# An antibody Fv against pyridoxamine 5'-phosphate oxidase from Nocardioides

A proline sits in the loop at the target's N terminus, offering a rigid, nonpolar ring for a binder to cover. The target is pyridoxamine 5'-phosphate oxidase from Nocardioides, and the site also includes a short helix with acidic residues nearby, and a stretch near the C terminus. All structures and outcomes here are computed, and no experiment supports them.

Target sequence: MSIPVDVADLPAAVAGFEQAFLLTTPRNGERAGRVKAVSVAPVVEGGRVRLPGPGRGTVLNVQDNPEATLLFAPTDPAAHSLLVDGRAEVDGDDVVLVATSAVLHRSHA

Starting Fv: VH: EVQLQQSGPELVKPGASVKVSCKASGYTFTDSTMYWVKQNHGESLEWIAYIIVRDDDAFYNQKFQGKATVTLDKSSSTAFMHLNSLTSEDSAVYYCARLSMGTFFWGQGTLVTVSA VL: QAVVTQESALTTSPGETVTLTCRSSTGDDVAGQLPNWVQEKPDHLFSGLIGVFNYRMPGVPARFSGSLTGDKAVLTITGAQTEDEAIYFCALWDDDDLVFGGGTKLTVL

Computed backbone of the complex, before any changes:
Amino acid sequence: MSIPVDVADLPAAVAGFEQAFLLTTPRNGERAGRVKAVSVAPVVEGGRVRLPGPGRGTVLNVQDNPEATLLFAPTDPAAHSLLVDGRAEVDGDDVVLVATSAVLHRSHA
Amino acid sequence: EVQLQQSGPELVKPGASVKVSCKASGYTFTDSTMYWVKQNHGESLEWIAYIIVRDDDAFYNQKFQGKATVTLDKSSSTAFMHLNSLTSEDSAVYYCARLSMGTFFWGQGTLVTVSA
Amino acid sequence: QAVVTQESALTTSPGETVTLTCRSSTGDDVAGQLPNWVQEKPDHLFSGLIGVFNYRMPGVPARFSGSLTGDKAVLTITGAQTEDEAIYFCALWDDDDLVFGGGTKLTVL
């Protein structure tokens, strides 16, 4: 079950989450098509999300494929996750995700 | 300030069609989702459809499949709802509503009266 | 399909605390249905009050708050004022539907 969340509402929507993961997928090379997930500490600035130092493997994936997803995971497994899709840019050792869409998702009980 | 300005009231005959407009201002139209909501004679509210503006993706409540069609003009930040084959049961106030944090910023409403 | 149930009418006085309740016919999962609250003032003037996660919308006075108690969503007005006389709708997400309650008419004498 997914409920749309406006990109403009991201600062308010993320406030209750303590965990986030950046998901990237290379298009080329030996690991092409394989998702890499890393823990991140996002800094949300409107529709842009800064991800400080997510690791070299993640930076390389973004340079190869800028399509990325940021997952905010709930502490309570029955609660909603927030999924933020966008295009990522590399800024030194950091990644900046320019969000294009977001949804609240929950498993059906 | 978010503002949704809807077109004026419509008095139409059974079998006719109506197109309601909703001009948005005060926010980035393409970053949003627009809902359309029906209120029968001051009674409970029902969602009709929503459209994800960036992707121009429209989704419909099953109850309104075939009755309503929603569209956009992104260049004018305007949403539209077309209602076809009107009957007296379609007489209601219709609202556009911009989704925000799971609730809405609301238009002023458009009264549609279907009278023989 | 879920039915969202609210009190039809409540009366309070200026300065009093009043609570409005919201239940789902499908049972005990009101929290997972992301309750939200809408105010209708005379001449069809609708305003979103409380969004998901009990988020108070911009410009809404601090006397309005949302909460969850057992199988109910609750809107509390702490120190009601005469301008709070209105109809209050609860809405719940029921799977991929948004379902509105019938509204509570609040009278402030």

HC and LC denote the binder's heavy and light chains, numbered sequentially along each chain rather than by an antibody scheme. Each variant is compared with the parent sequence, the best design up to that point.

## HC L to P at position 99

HC L99, in CDR-H3, rests against target P4. With proline here, the Fv is predicted to bind worse. No reliable binding arrangement emerges. Proline shortens the side chain and constrains the backbone, and either could disturb the fit.

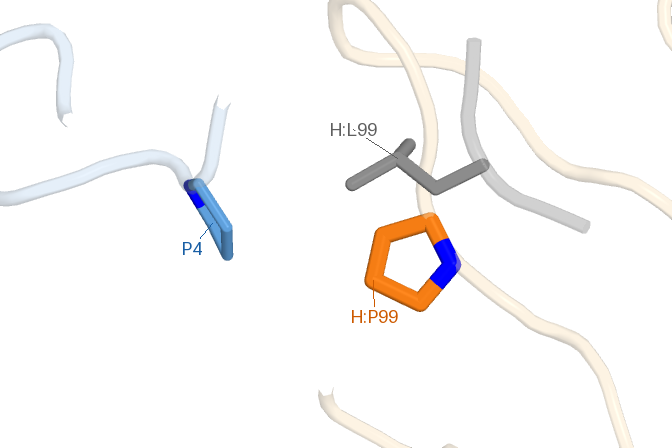
HC L to P at position 99 beside target P4, with the old side chain gray, the new one orange and target residues blue, as in all close-ups. Only one of the repeated predictions is pictured each time, with dashes for its possible hydrogen bonds; the text follows the consensus of the predictions, so the two can differ.

## LC L to Q at position 34

LC L34, in CDR-L1, lies against target I3 and H80. Glutamine is expected to reduce affinity. The variant's placement is uncertain, but a polar amide is probably a poor substitute for leucine beside I3.

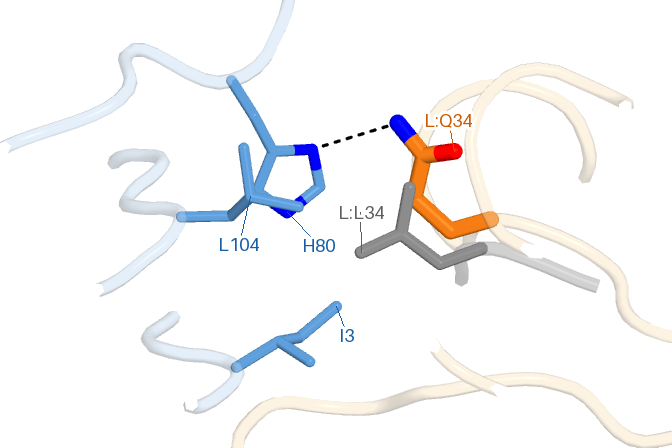
LC L to Q at position 34, with target I3, H80 and L104.

## LC F to N at position 53

The ring of LC F53, in CDR-L2, covers target L104. Computed binding goes down sharply with asparagine. The model gives no dependable complex, plausibly because a small polar group cannot shield this hydrophobic surface.

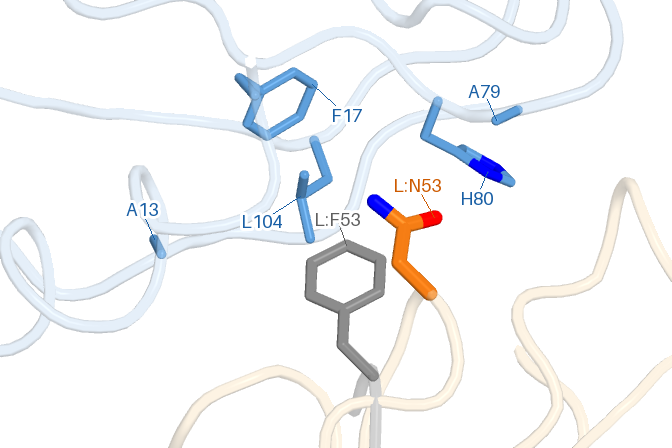
LC F to N at position 53, with target A13, F17, A79, H80 and L104.

## LC D to A at position 29

LC D29, in CDR-L1, forms a salt bridge with target R106. Alanine leaves computed binding essentially unchanged. It makes no lasting contact, so the bridge seems dispensable, as ion pairs competing with water often are. The parent sequence stays.

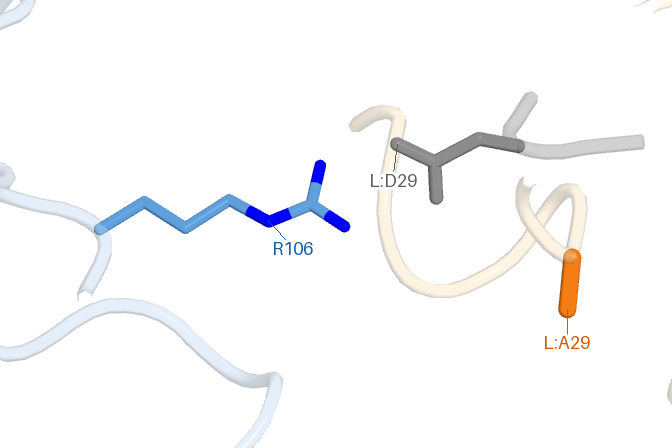
LC D to A at position 29, with target R106.

## LC Y to P at position 55

LC Y55, in CDR-L2, leans on A12 in the target helix. Proline is predicted to destabilize the complex severely. No trustworthy pose remains; losing the aromatic face and restricting the backbone may both contribute.

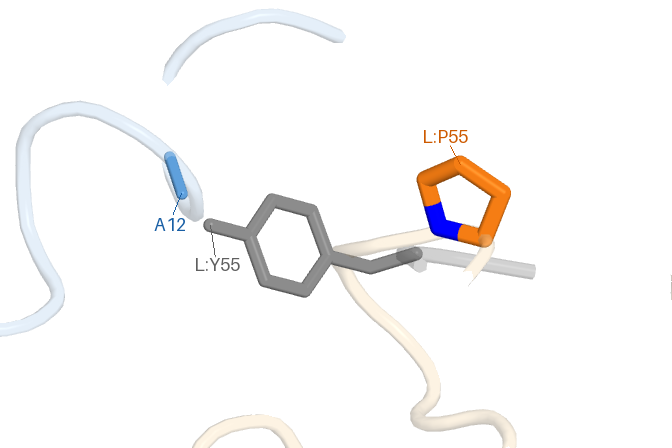
LC Y to P at position 55, with target A12.

## HC Y to I at position 50 and LC L to S at position 34

HC Y50, in CDR-H2, has no persistent target contact, whereas LC L34 touches target I3 and H80. The modelled interface deteriorates greatly with this pair, and the docking becomes uncertain. A polar residue at LC 34 again seems unsuitable, although the HC mutation may share responsibility.

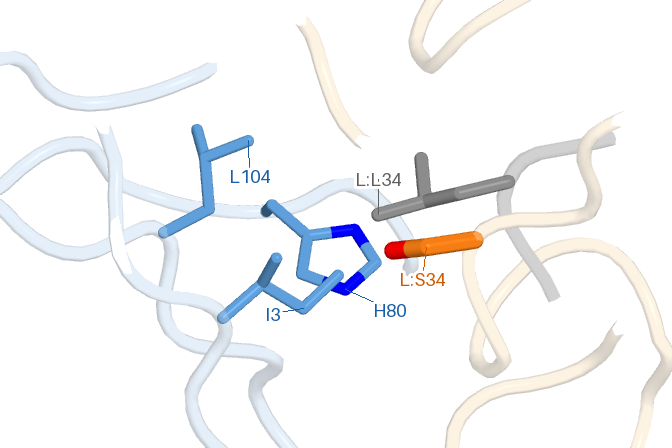
LC L to S at position 34, with target I3, H80 and L104.

## HC T to L at position 33 and LC D to Y at position 29

The backbone of HC T33, in CDR-H1, hydrogen-bonds to target D6, and LC D29 pairs with target R106. This variant is predicted to bind worse. HC L33 meets target P4 but lacks the hydrogen bond, while LC Y29 finds no regular partner. Since alanine at LC 29 is tolerated, losing the salt bridge is an unlikely sole cause; added bulk at either position could matter.

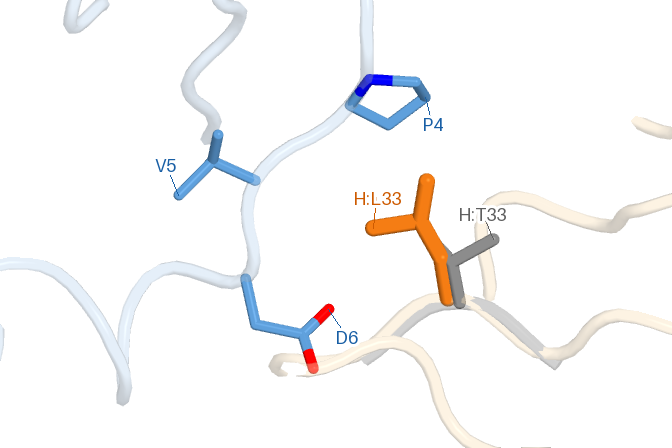
HC T to L at position 33, with target P4, V5 and D6.

## LC Y to K at position 55

Lysine replaces the LC tyrosine that contacts target A12. Computed binding falls steeply, and no convincing complex forms. A flexible, charged chain presumably cannot replace a flat ring against the helix.

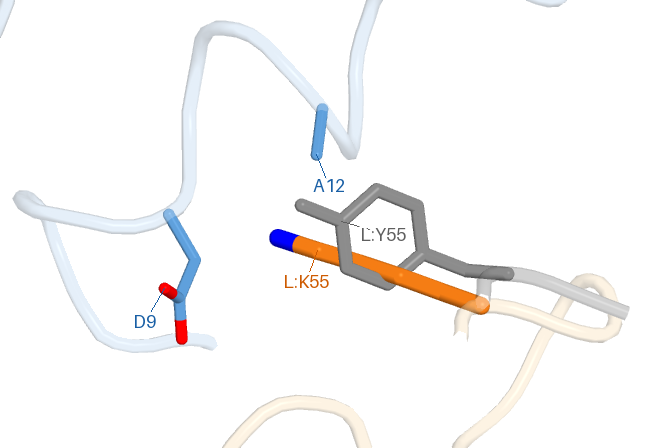
LC Y to K at position 55, with target D9 and A12.

## HC L to R at position 99 and M to I at position 101

HC L99 touches target P4. HC M101 lies across target D9, A12 and A13, and its backbone hydrogen-bonds to D9. Together the mutations are expected to reduce affinity greatly. The binding mode is unresolved. Charge beside the target proline or branching against the helix could be responsible.

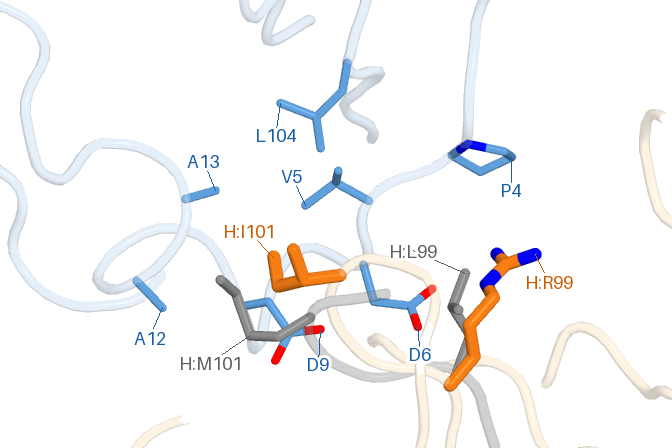
HC L to R at position 99 and M to I at position 101, with target residues including P4, D9, A12 and A13.

## LC G to L at position 32

LC G32, in CDR-L1, reaches target R106 through a backbone hydrogen bond. With leucine, the modelled interface improves greatly. The new side chain nestles against target A78, A79 and R106, apparently covering surface that glycine leaves bare. Elsewhere, HC T33 gains contact with target P4, and LC D96 forms a backbone-to-backbone hydrogen bond with target M1. This variant becomes the parent sequence.

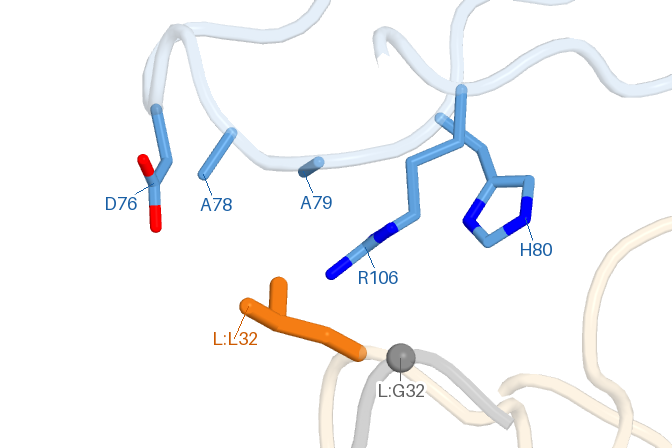
LC G to L at position 32, with target D76, A78, A79, H80 and R106.

## HC T to K at position 33

HC T33 now sits against target P4. Lysine is predicted to destabilize the complex strongly. It keeps that contact and hydrogen-bonds to the backbone of target S2, but the Fv shifts. HC L99 gains target I3 and LC W93 gains target M1, while HC I52 loses target P4 and HC M101 loses both target A12 and its hydrogen bond to D9. As leucine also hints, this position may have little room.

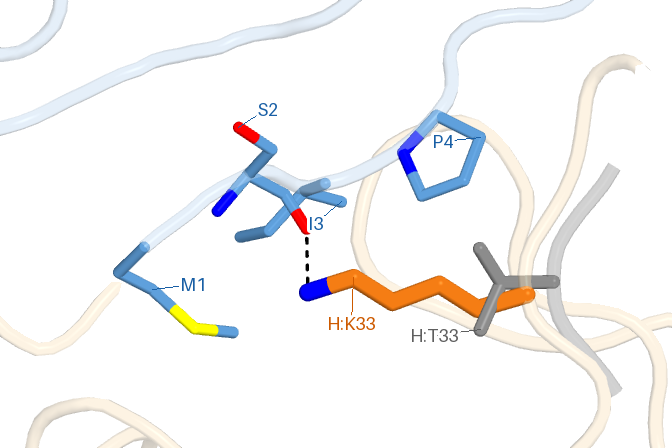
HC T to K at position 33, with target M1, S2, I3 and P4 and the old binder laid onto the new pose.

## LC L to G at position 32 and P to A at position 35

LC L32 covers target A78, A79 and R106; LC P35 has no consistent target contact. The double mutant is predicted to bind much worse and cannot be placed reliably. Removing the leucine probably explains much of this, though losing proline may also loosen the loop.

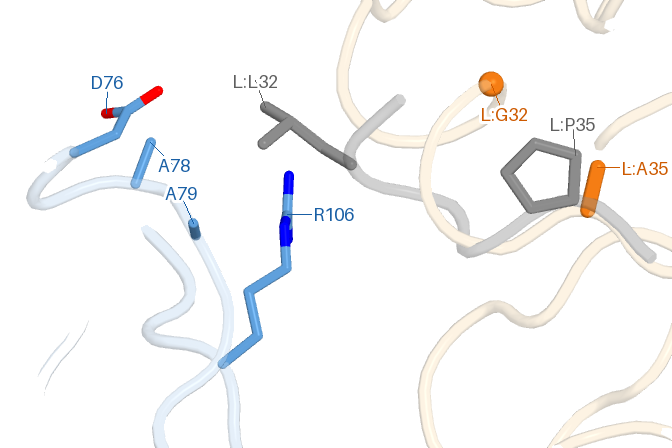
LC L to G at position 32 and P to A at position 35, laid onto the parent's pose, with target D76, A78, A79 and R106.

## HC I to V at position 52

HC I52, in CDR-H2, also touches target P4. With valine, predicted affinity holds about level. The shorter side chain loses the contact, which suggests it is peripheral. The parent sequence keeps isoleucine.

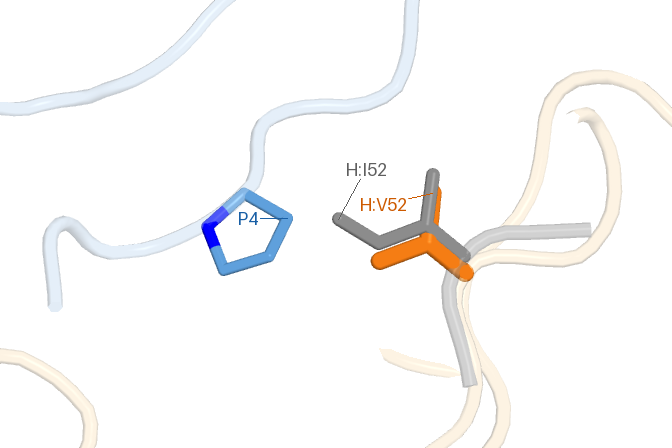
HC I to V at position 52, with target P4.

## LC Y to H at position 55

Histidine takes the place of LC Y55 against target A12. Computed binding goes down. The contact survives, unlike the uncertain results with proline and lysine, so a ring seems helpful, and the larger tyrosine probably covers the helix better.

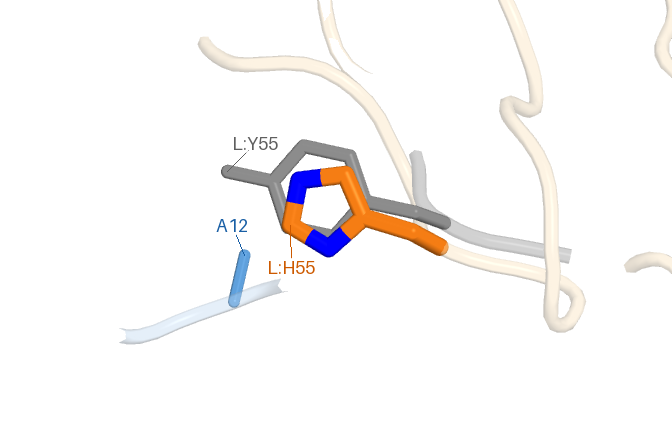
LC Y to H at position 55, with target A12.

## HC R to N at position 98 and LC F to P at position 53

HC R98, in CDR-H3, forms a salt bridge with target D6, and LC F53 contacts target F17 and L104 in this parent. The modelled interface deteriorates sharply, leaving no credible pose. Losing the phenyl ring could suffice, given the asparagine result at LC 53, so the bridge's own value remains unknown.

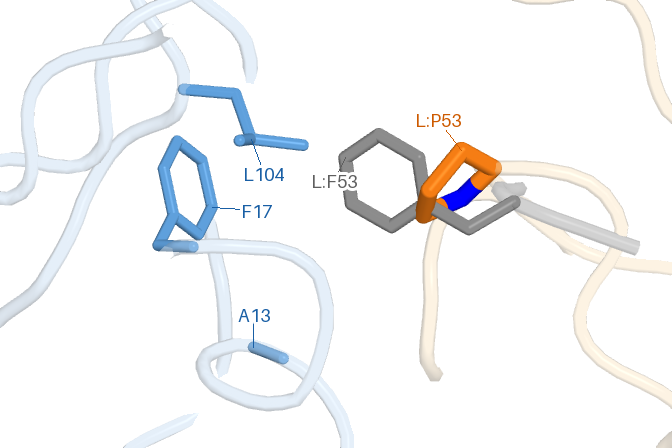
LC F to P at position 53, with target A13, F17 and L104.

## HC T to D at position 28 and LC Q to R at position 33

Neither HC T28, in CDR-H1, nor LC Q33, in CDR-L1, holds a contact with the target. The pair is expected to enhance affinity. The new residues make no stable contact either, but HC D31 now touches target D6 and hydrogen-bonds to the backbone of V7 and A8. The effect seems indirect, perhaps through loop positioning, and cannot be assigned to one mutation. Both enter the parent sequence.

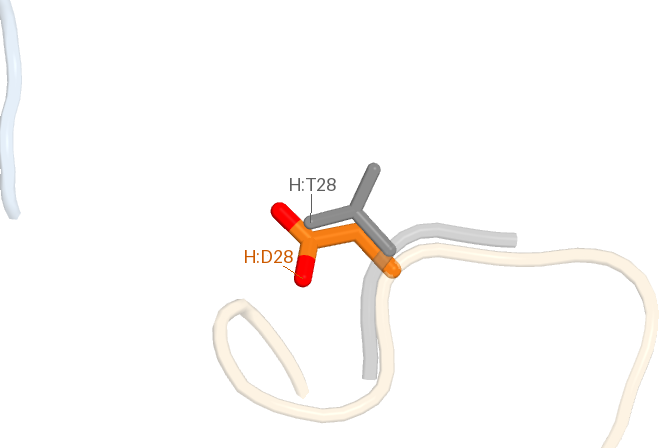
HC T to D at position 28, with no target residue close enough to draw.

## HC D to T at position 31

HC D31, in CDR-H1, touches target D6 and V7 and hydrogen-bonds to the backbone of V7 and A8, with its negative charge close to that of D6. Threonine is predicted to stabilize the complex. It gives up those backbone bonds, hydrogen-bonds to D6 and still contacts V7. Exchanging repulsion for a hydrogen bond is the likely benefit, and the mutation is kept.

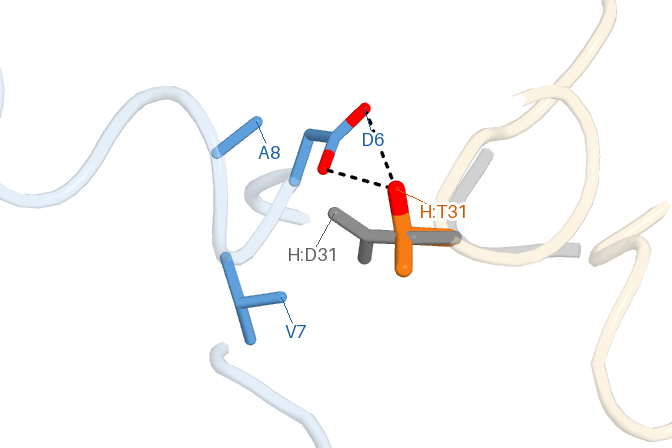
HC D to T at position 31, with target D6, V7 and A8.

## The final design

This last variant is the best overall. It carries HC D28, HC T31, LC L32 and LC R33, has a confidently modelled interface, and is predicted to bind much better than the starting Fv.

Final Fv: VH: EVQLQQSGPELVKPGASVKVSCKASGYDFTTSTMYWVKQNHGESLEWIAYIIVRDDDAFYNQKFQGKATVTLDKSSSTAFMHLNSLTSEDSAVYYCARLSMGTFFWGQGTLVTVSA VL: QAVVTQESALTTSPGETVTLTCRSSTGDDVALRLPNWVQEKPDHLFSGLIGVFNYRMPGVPARFSGSLTGDKAVLTITGAQTEDEAIYFCALWDDDDLVFGGGTKLTVL

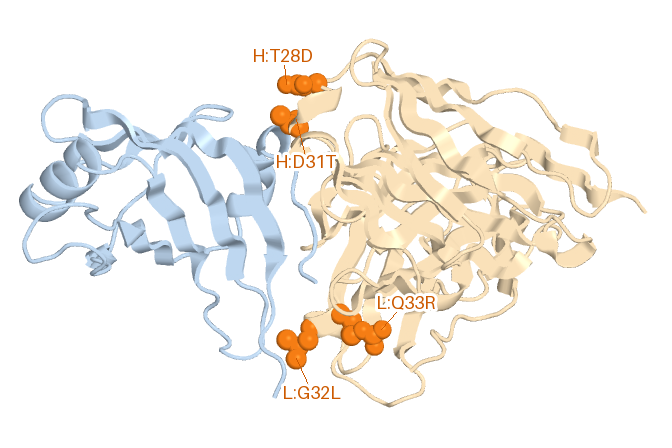
The final complex, with the target pale blue, the binder pale orange and side chains that differ from the start as orange spheres.

## What this target wants from a binder

The predictions favor nonpolar coverage: leucine at LC 32 over target A78, A79 and R106, leucine at LC 34 beside H80, phenylalanine at LC 53 over F17 and L104, and tyrosine at LC 55 against A12. Target P4 is best served by leucine at HC 99 and a compact threonine at HC 33.

Near target D6, they favor a neutral hydrogen-bond donor at HC 31 over another carboxylate. The best model also keeps HC R98 paired with D6 and HC S100 and M101 bonded to target D9, though none is tested alone. LC 29 tolerates alanine, and HC 52 tolerates valine.

The predictions disfavor polar or charged replacements at the main hydrophobic contacts, proline at HC 99 or LC 55, and long side chains at HC 33.